# A nanobody on the loops of a cytochrome c

The surface this nanobody covers on a class I cytochrome c from Bacillales is mostly loop, with a short stretch of helix.

Target: MKKRLLIASLALLTLGACSNDDQATKNKHNKQNTEAADSLYKQNCARCHGVDLQGNIGPSLQKIGSKYSAKEIKGIIENGRNGMPGGILTGGDAKLLGEWLQKNYK

Starting nanobody: QVQLVESGGGLVQAGDSLTLSCAASGRTSGVVAMGWFRQHPGKEREFVASITLSGDDTYYADSVKGRFTISRDDVKNMVYLQMNSLKPEDTAVYYCAALRLEISGSRRSLTFYWGQGTQVTVSS

Predicted starting complex, target first:
């Protein structure tokens, strides 16, 4: 009872702590990127594409990730396309938004 | 600045047609899209229709597809909304909007310009 119980308790604590710390750090970074992308969308895109991506003066983006890759979406944001001027966002912000749109709106 | 003046609103019967017009003036060279929004009593302004000034692409809210048609006349700097098969639910103040690309140094941003609105009332 005494020695076997102590060994089992130590093993559970060690494994749980390591796994939880690694997963918590990864989840914190993903949450920050998602919140940053949501903020970028609302500040720069929602006026034309709708707060819920449903469309407004510009088309719906709710299925854009099924239509384009993240790199293609980044390219559209930076370079523009028919009726949408380019350069509203560039670089890392455009990359983050392109990845967020592709992942979450298929 | 872009100035927008709407006209053509009024009181009509359900099933009637009405054409709204929007005259644009001022610094229109940077305008990339124009459109129509409407505001029902006690509600937020909602999108109705838009047209791009490059390529003439058009977009419509689902509630008006097949009934409303947006068009433009570049020579007159006019945008039109043809509204057919009007319903009491279409009763609102209709606003013309222009979306202008603003360039300041290396920054690019889009600015909405709004008309004063024109009332459309559809009685049953």
């Amino acid at each position: 009872m005494k020695k076997r119980l102590l060994i089992a308790s130590l093993a559970l604590l060690t494994l749980g702590a390591c796994s939880n710390d690694d997963q918590a750090t990864k989840n914190k970074h993903n949450k920050q990127n998602t919140e940053a992308a949501d903020s970028l969308y609302k500040q720069n895109c929602a006026r034309c594409h709708g707060v819920d991506l449903q469309g407004n003066i510009g088309p719906s983006l709710q299925k854009i990730g099924s239509k384009y890759s993240a790199k293609e979406i980044k390219g559209i944001i930076e370079n523009g396309r028919n009726g949408m001027p380019g350069g509203i966002l560039t670089g890392g912000d455009a990359k983050l938004l392109g990845e967020w749109l592709q992942k979450n709106y298929k | 600045q872009v100035q927008l003046v709407e006209s053509g609103g009024g009181l009509v019967q359900a099933g009637d047609s009405l054409t709204l017009s929007c005259a644009a003036s001022g610094r229109t060279s940077g305008v990339v899209a124009m459109g129509w929004f409407r505001q029902h009593p006690g509600k937020e302004r909602e999108f109705v229709a838009s047209i791009t000034l490059s390529g003439d692409d058009t977009y419509y809210a689902d509630s008006v597809k097949g009934r409303f048609t947006i068009s433009r006349d570049d020579v007159k700097n006019m945008v039109y909304l043809q509204m057919n098969s009007l319903k009491p639910e279409d009763t609102a103040v209709y606003y013309c909007a222009a979306l202008r690309l603003e360039i300041s140094g290396s920054r690019r941003s889009l600015t909405f310009y709004w008309g004063q609105g024109t009332q459309v009332t559809v009685s049953s």

Both chains are numbered sequentially, without an antibody numbering scheme. The covered surface comprises the target's helical R47 and C48, its N56–P59 loop, and a second loop spanning N82–I88. All structures and outcomes here come from computation, not experiment.

Every mutation is in the binder and is made on the current lead, the best design so far, which is initially the starting nanobody.

## CDR3, CDR2 and the target's loops

Is R108H+L110S+F112E an improvement or a regression relative to the starting design?

Prediction: A regression. These CDR3 positions originally touch target G87 (R108), P85 and I88 (L110), and R47 and I57 (F112). The variant has no reliable pose. Replacing greasy side chains with polar ones may cost packing, but the mutations cannot be judged separately.

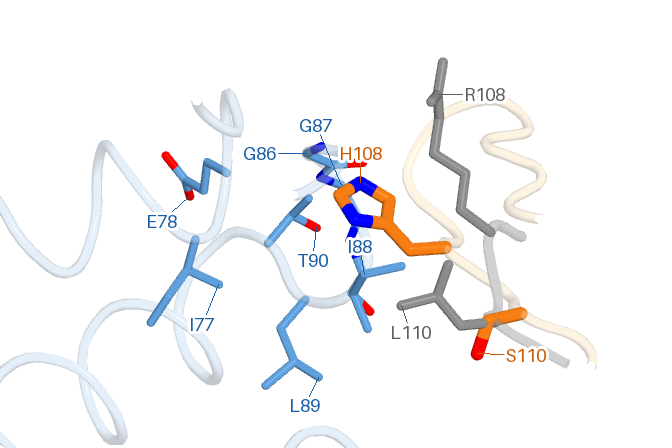
R108H and L110S, overlaid on the earlier pose near target G86, G87 and I88, with old side chains gray, new ones orange and target residues blue. The close-ups each come from a single predicted structure, whose polar contacts are dashed; the discussion ignores those that don't recur across predictions.

Could Y59R+L99I give the binder a tighter hold on the target?

Prediction: Yes, a tighter hold. In CDR2, Y59 only rests against target P59, whereas arginine also lies along G58 and hydrogen-bonds to the backbone of N56, I57 and G58. Its long, donor-rich side chain plausibly suits exposed carbonyls. In CDR3, I99 keeps target I57 but loses C48, which binder F112 picks up. Both mutations enter the lead.

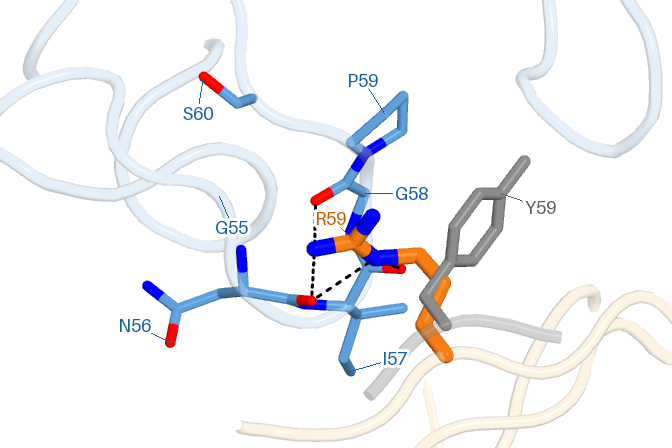
Y59R beside target N56, I57, G58 and P59.

Does L53W+R59Y hurt or help binding?

Prediction: It hurts. Neither leucine nor tryptophan at CDR2 position 53 makes lasting contact. Tyrosine at 59 keeps target P59 but gives up the backbone hydrogen bonds, the likelier cause.

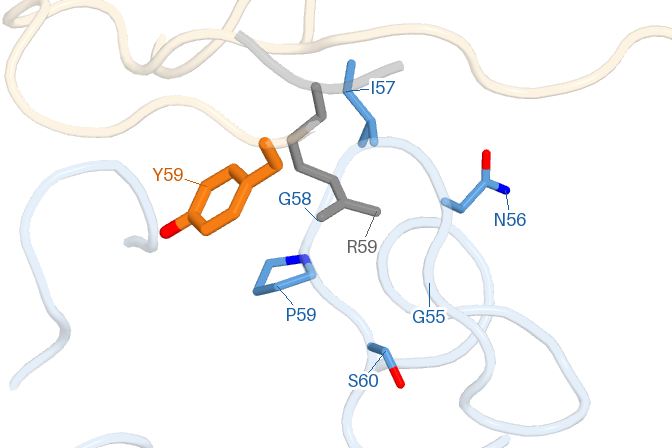
R59Y beside target N56, I57, G58 and P59.

Is S54K+I99L+L101P favourable or unfavourable for binding?

Prediction: Strongly unfavourable. In the lead, S54 grazes target G83, I99 meets I57, and L101 meets P85. The variant cannot be placed with confidence. Leucine at 99 was tolerated in the starting design, so suspicion falls on the lysine or on proline, which could distort CDR3.

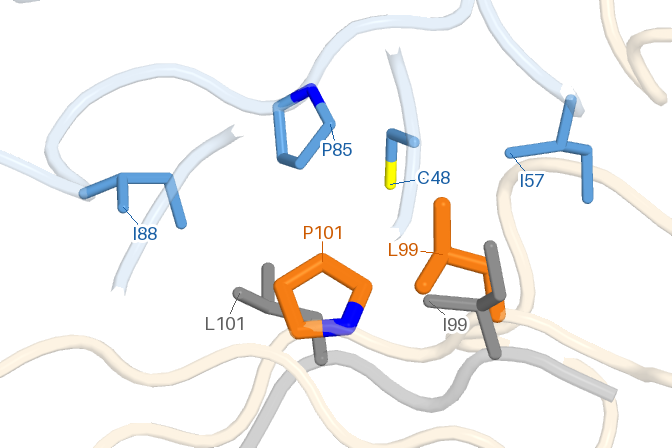
I99L and L101P near target C48, I57, P85 and I88.

Tighter or looser binding after R108F?

Prediction: Much looser. The lead's R108 hydrogen-bonds to the backbone of target G86 and lies against G87 and I88. With phenylalanine, no dependable pose emerges. A ring cannot donate that hydrogen bond, which suggests this site needs more than bulk.

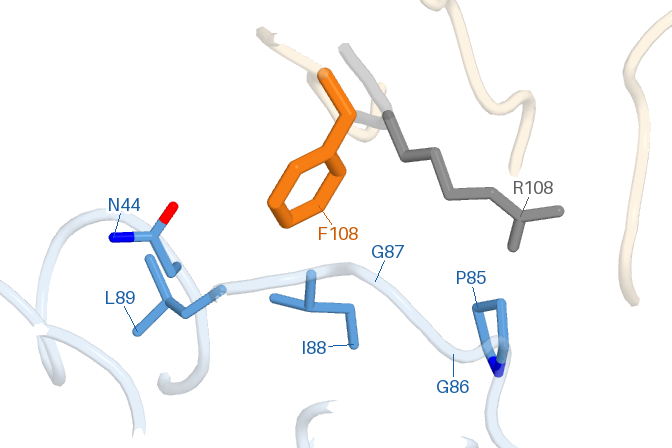
R108F near target G86, G87 and I88.

## CDR2 and the target's N82

Is the D57F variant a stronger binder than the current lead?

Prediction: Yes, stronger. Binder D57 hydrogen-bonded to target N82 at the start, but only brushes it in the current lead. Phenylalanine settles against N82, probably offering a broader surface without the cost of partly burying a charge. D57F joins the lead.

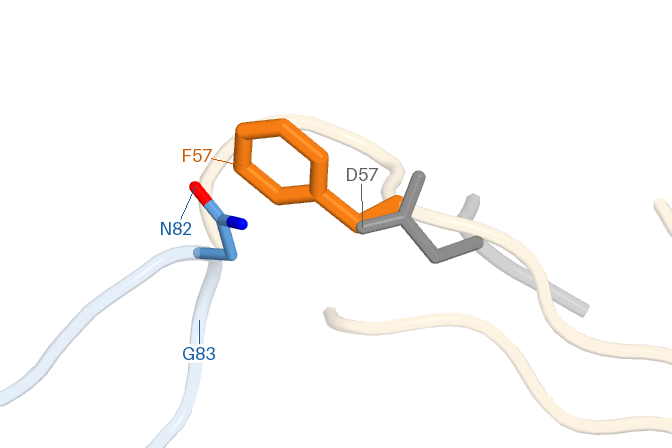
D57F beside target N82 and G83.

Does S54T+F57V+R59N improve on the current lead or regress from it?

Prediction: A large regression. T54 only skims target N82 and G83, and V57 hardly reaches N82. N59 still bonds to the backbone of target N56 and G58, but loses the bond to I57 and the packing on G58 and P59. Shorter side chains at 57 and 59 may both contribute.

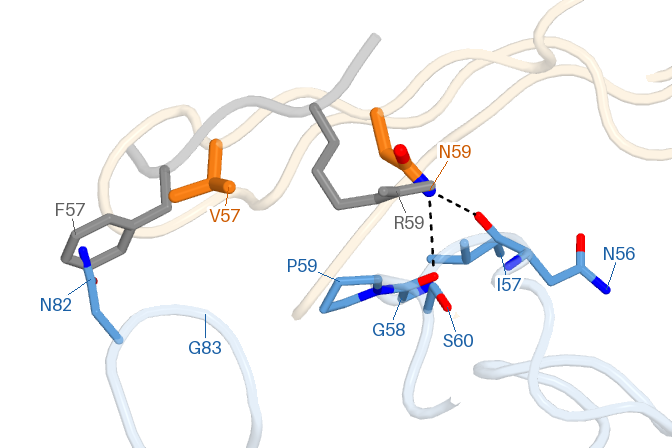
R59N and F57V near target N56–P59 and N82.

## CDR3 and the neighbouring CDR2 contacts

Could I99R+L101G tighten the binder's hold?

Prediction: No, the hold is far looser. No trustworthy pose remains. Arginine brings a charge to where I99 meets target I57, and glycine removes the side chain that covers P85. Either could undermine this nonpolar contact.

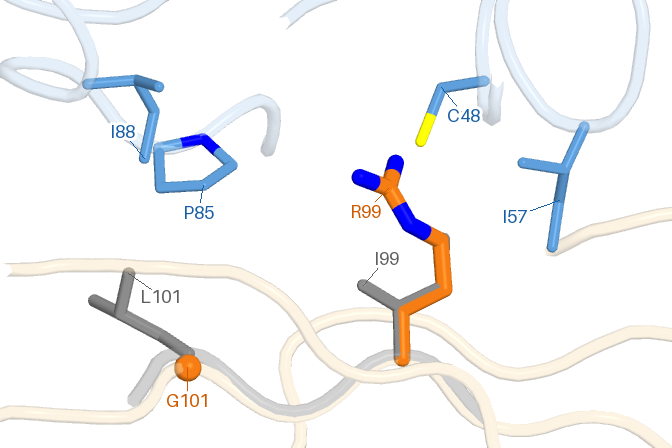
I99R and L101G, overlaid on the earlier pose near target I57 and P85.

Does I103V help or hurt binding?

Prediction: Neither. This CDR3 position has no persistent target contact with either side chain, so losing a methyl group plausibly matters little. The lead keeps I103.

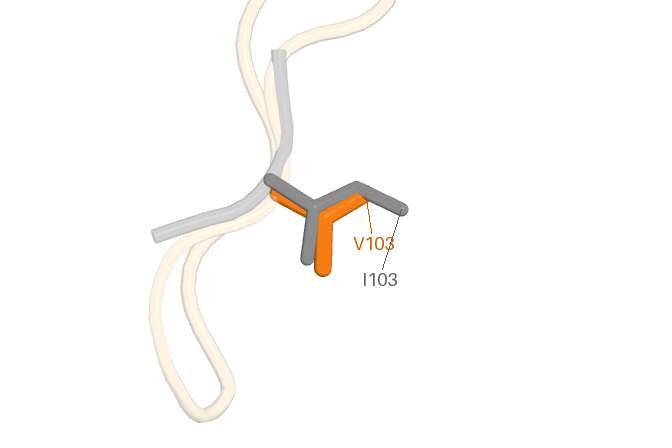
I103V, with no target residue close enough to be drawn.

Is F57I favourable or unfavourable for binding?

Prediction: Unfavourable. Isoleucine still touches target N82, and binder L110 gains contact with P85, so the contacts alone do not explain the loss. A flat ring may fit the asparagine's amide better than a branched chain does.

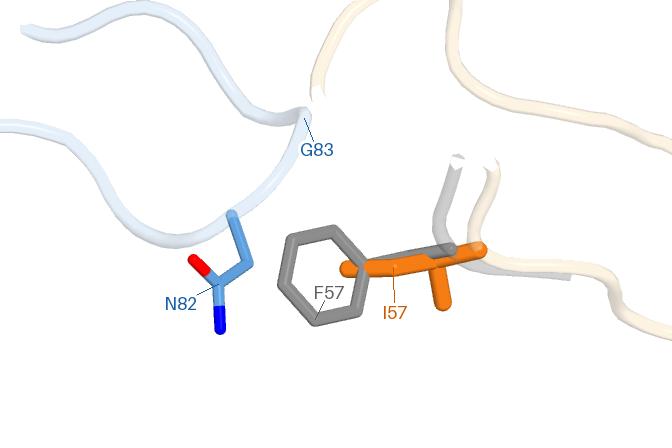
F57I beside target N82 and G83.

Is binding tighter or looser with S54D+I99Y+L101F?

Prediction: Far looser. D54 stays at the fringe of target N82 and G83. Y99 trades target I57 for C48, while F101 reaches I88 as well as P85. Despite gains elsewhere, binder R59 loses its bond to target I57 and binder L110 loses I88. The larger rings may displace their neighbours, though the new charge could also matter.

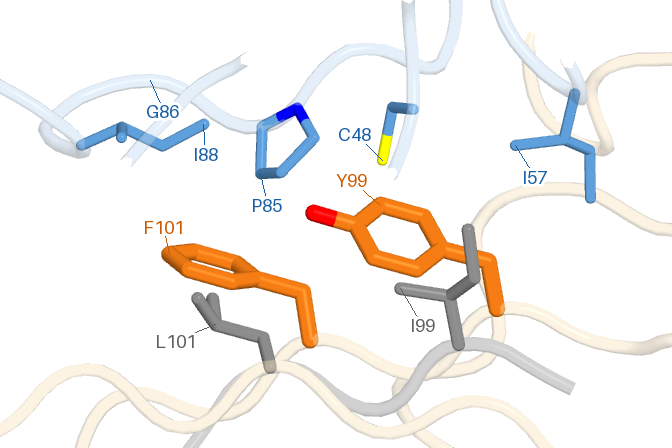
I99Y and L101F near target C48, I57, P85 and I88.

Does R59L+F112W make a stronger binder than the current lead?

Prediction: No, a weaker one. W112 touches target R47, C48 and I57, just as phenylalanine does. L59 retains contact with target G58 and P59, but its side chain cannot hydrogen-bond to the loop, the more evident loss.

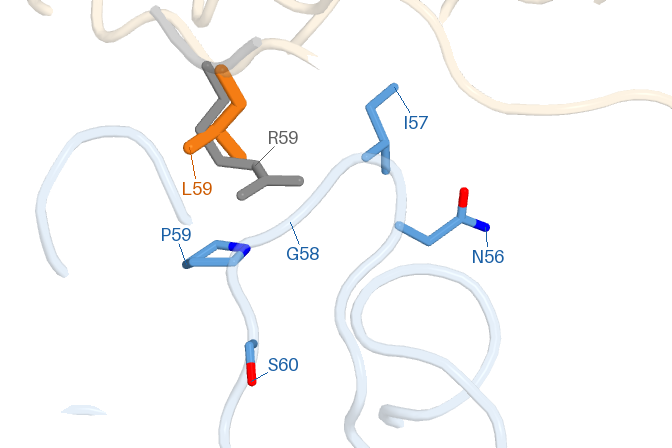
R59L beside target N56, I57, G58 and P59.

Is L110E an improvement or a regression?

Prediction: A large regression. Binder L110 lies against target I88. Glutamate loses that contact and makes a backbone hydrogen bond to target R47, with no salt bridge seen. Target C48 also passes from binder F112 to I99. Even with an arginine nearby, this position appears to prefer a hydrophobic side chain.

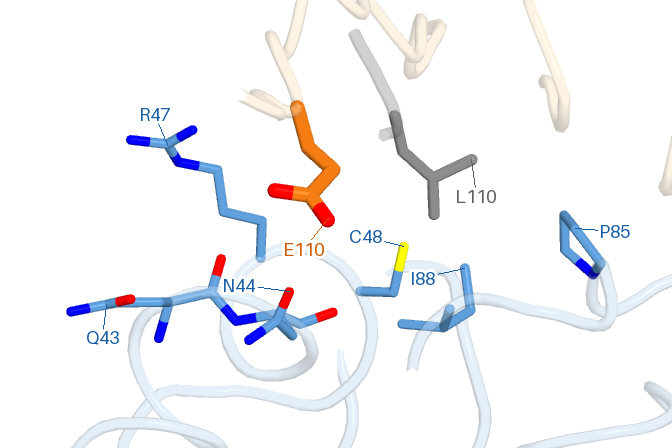
L110E near target R47, C48, P85 and I88.

## CDR1, CDR2 and the target's N56–P59 loop

Could R59L alone give a tighter hold?

Prediction: No, a looser hold. Leucine again keeps target G58 and P59 without the backbone hydrogen bonds, and binder F112 slips off target I57. This mutation isolates position 59, supporting the inference that arginine's polar tip matters beyond simple packing.

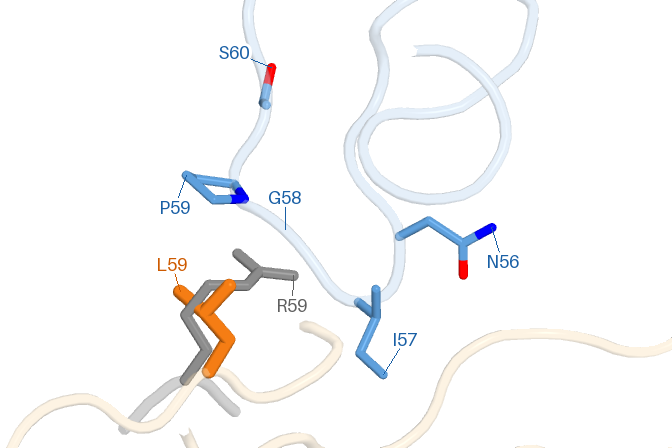
R59L alone, beside target N56, I57, G58 and P59.

Does A33M+M34V+S54I hurt or help binding?

Prediction: It helps. In CDR1, the lead's A33 has no consistent contact, whereas the longer methionine reaches target I57. Position 34 still only grazes target I57, as position 54 does G83. Added hydrophobic packing by M33 is a plausible but unisolated cause, and all three mutations are carried forward.

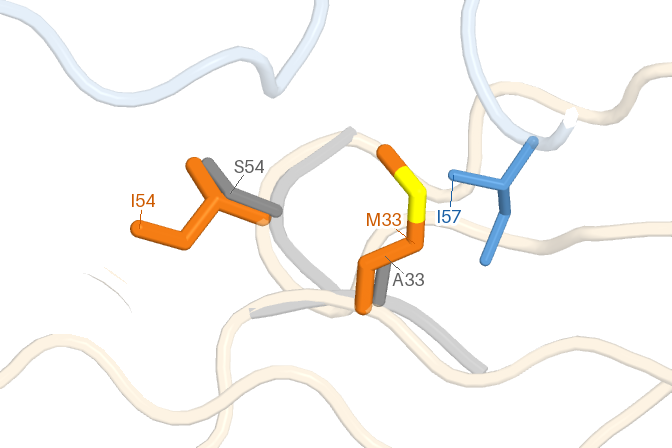
A33M and S54I, shown with target I57.

Is G35S+R59T+L101F favourable or unfavourable for binding?

Prediction: Highly unfavourable. The variant has no convincing pose. Serine adds bulk where G35 skirts target I57, threonine probably lacks arginine's reach along that loop, and phenylalanine enlarges the side chain facing P85. Their separate effects are unknown.

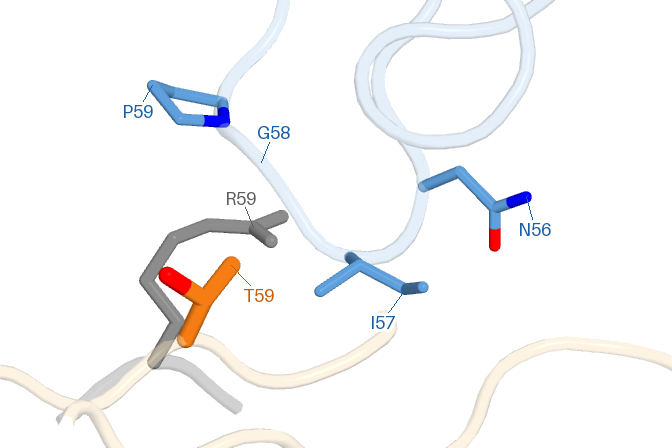
R59T beside target N56, I57, G58 and P59.

## What this surface wants

The best design overall carries A33M+M34V+S54I+D57F+Y59R+L99I. It is predicted to bind far better than the starting nanobody, with a confidently modelled interface.

Final nanobody: QVQLVESGGGLVQAGDSLTLSCAASGRTSGVVMVGWFRQHPGKEREFVASITLIGDFTRYADSVKGRFTISRDDVKNMVYLQMNSLKPEDTAVYYCAAIRLEISGSRRSLTFYWGQGTQVTVSS

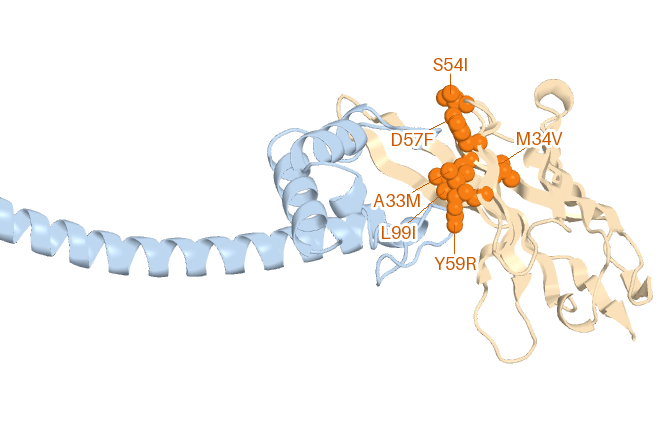
The final complex, with the target pale blue, the binder pale orange and side chains that differ from the start as orange spheres.

The predictions favour a hydrophobic surround for target I57, supplied by binder M33, F37, F47, I99 and F112, with binder S50 hydrogen-bonding to its backbone. They favour arginine at binder 59 and 108, donating hydrogen bonds to the backbone of target N56–G58 and G86 respectively. At binder 57, an aromatic ring against target N82 fares better than aspartate or isoleucine. Leucines at binder 101 and 110 cover target P85 and I88.

The clearest things to avoid, on these predictions, are nonpolar replacements for either arginine and a negative charge at 110. Charged or aromatic residues at 99, and proline, glycine or phenylalanine at 101, also look risky, although each was tried only alongside other mutations.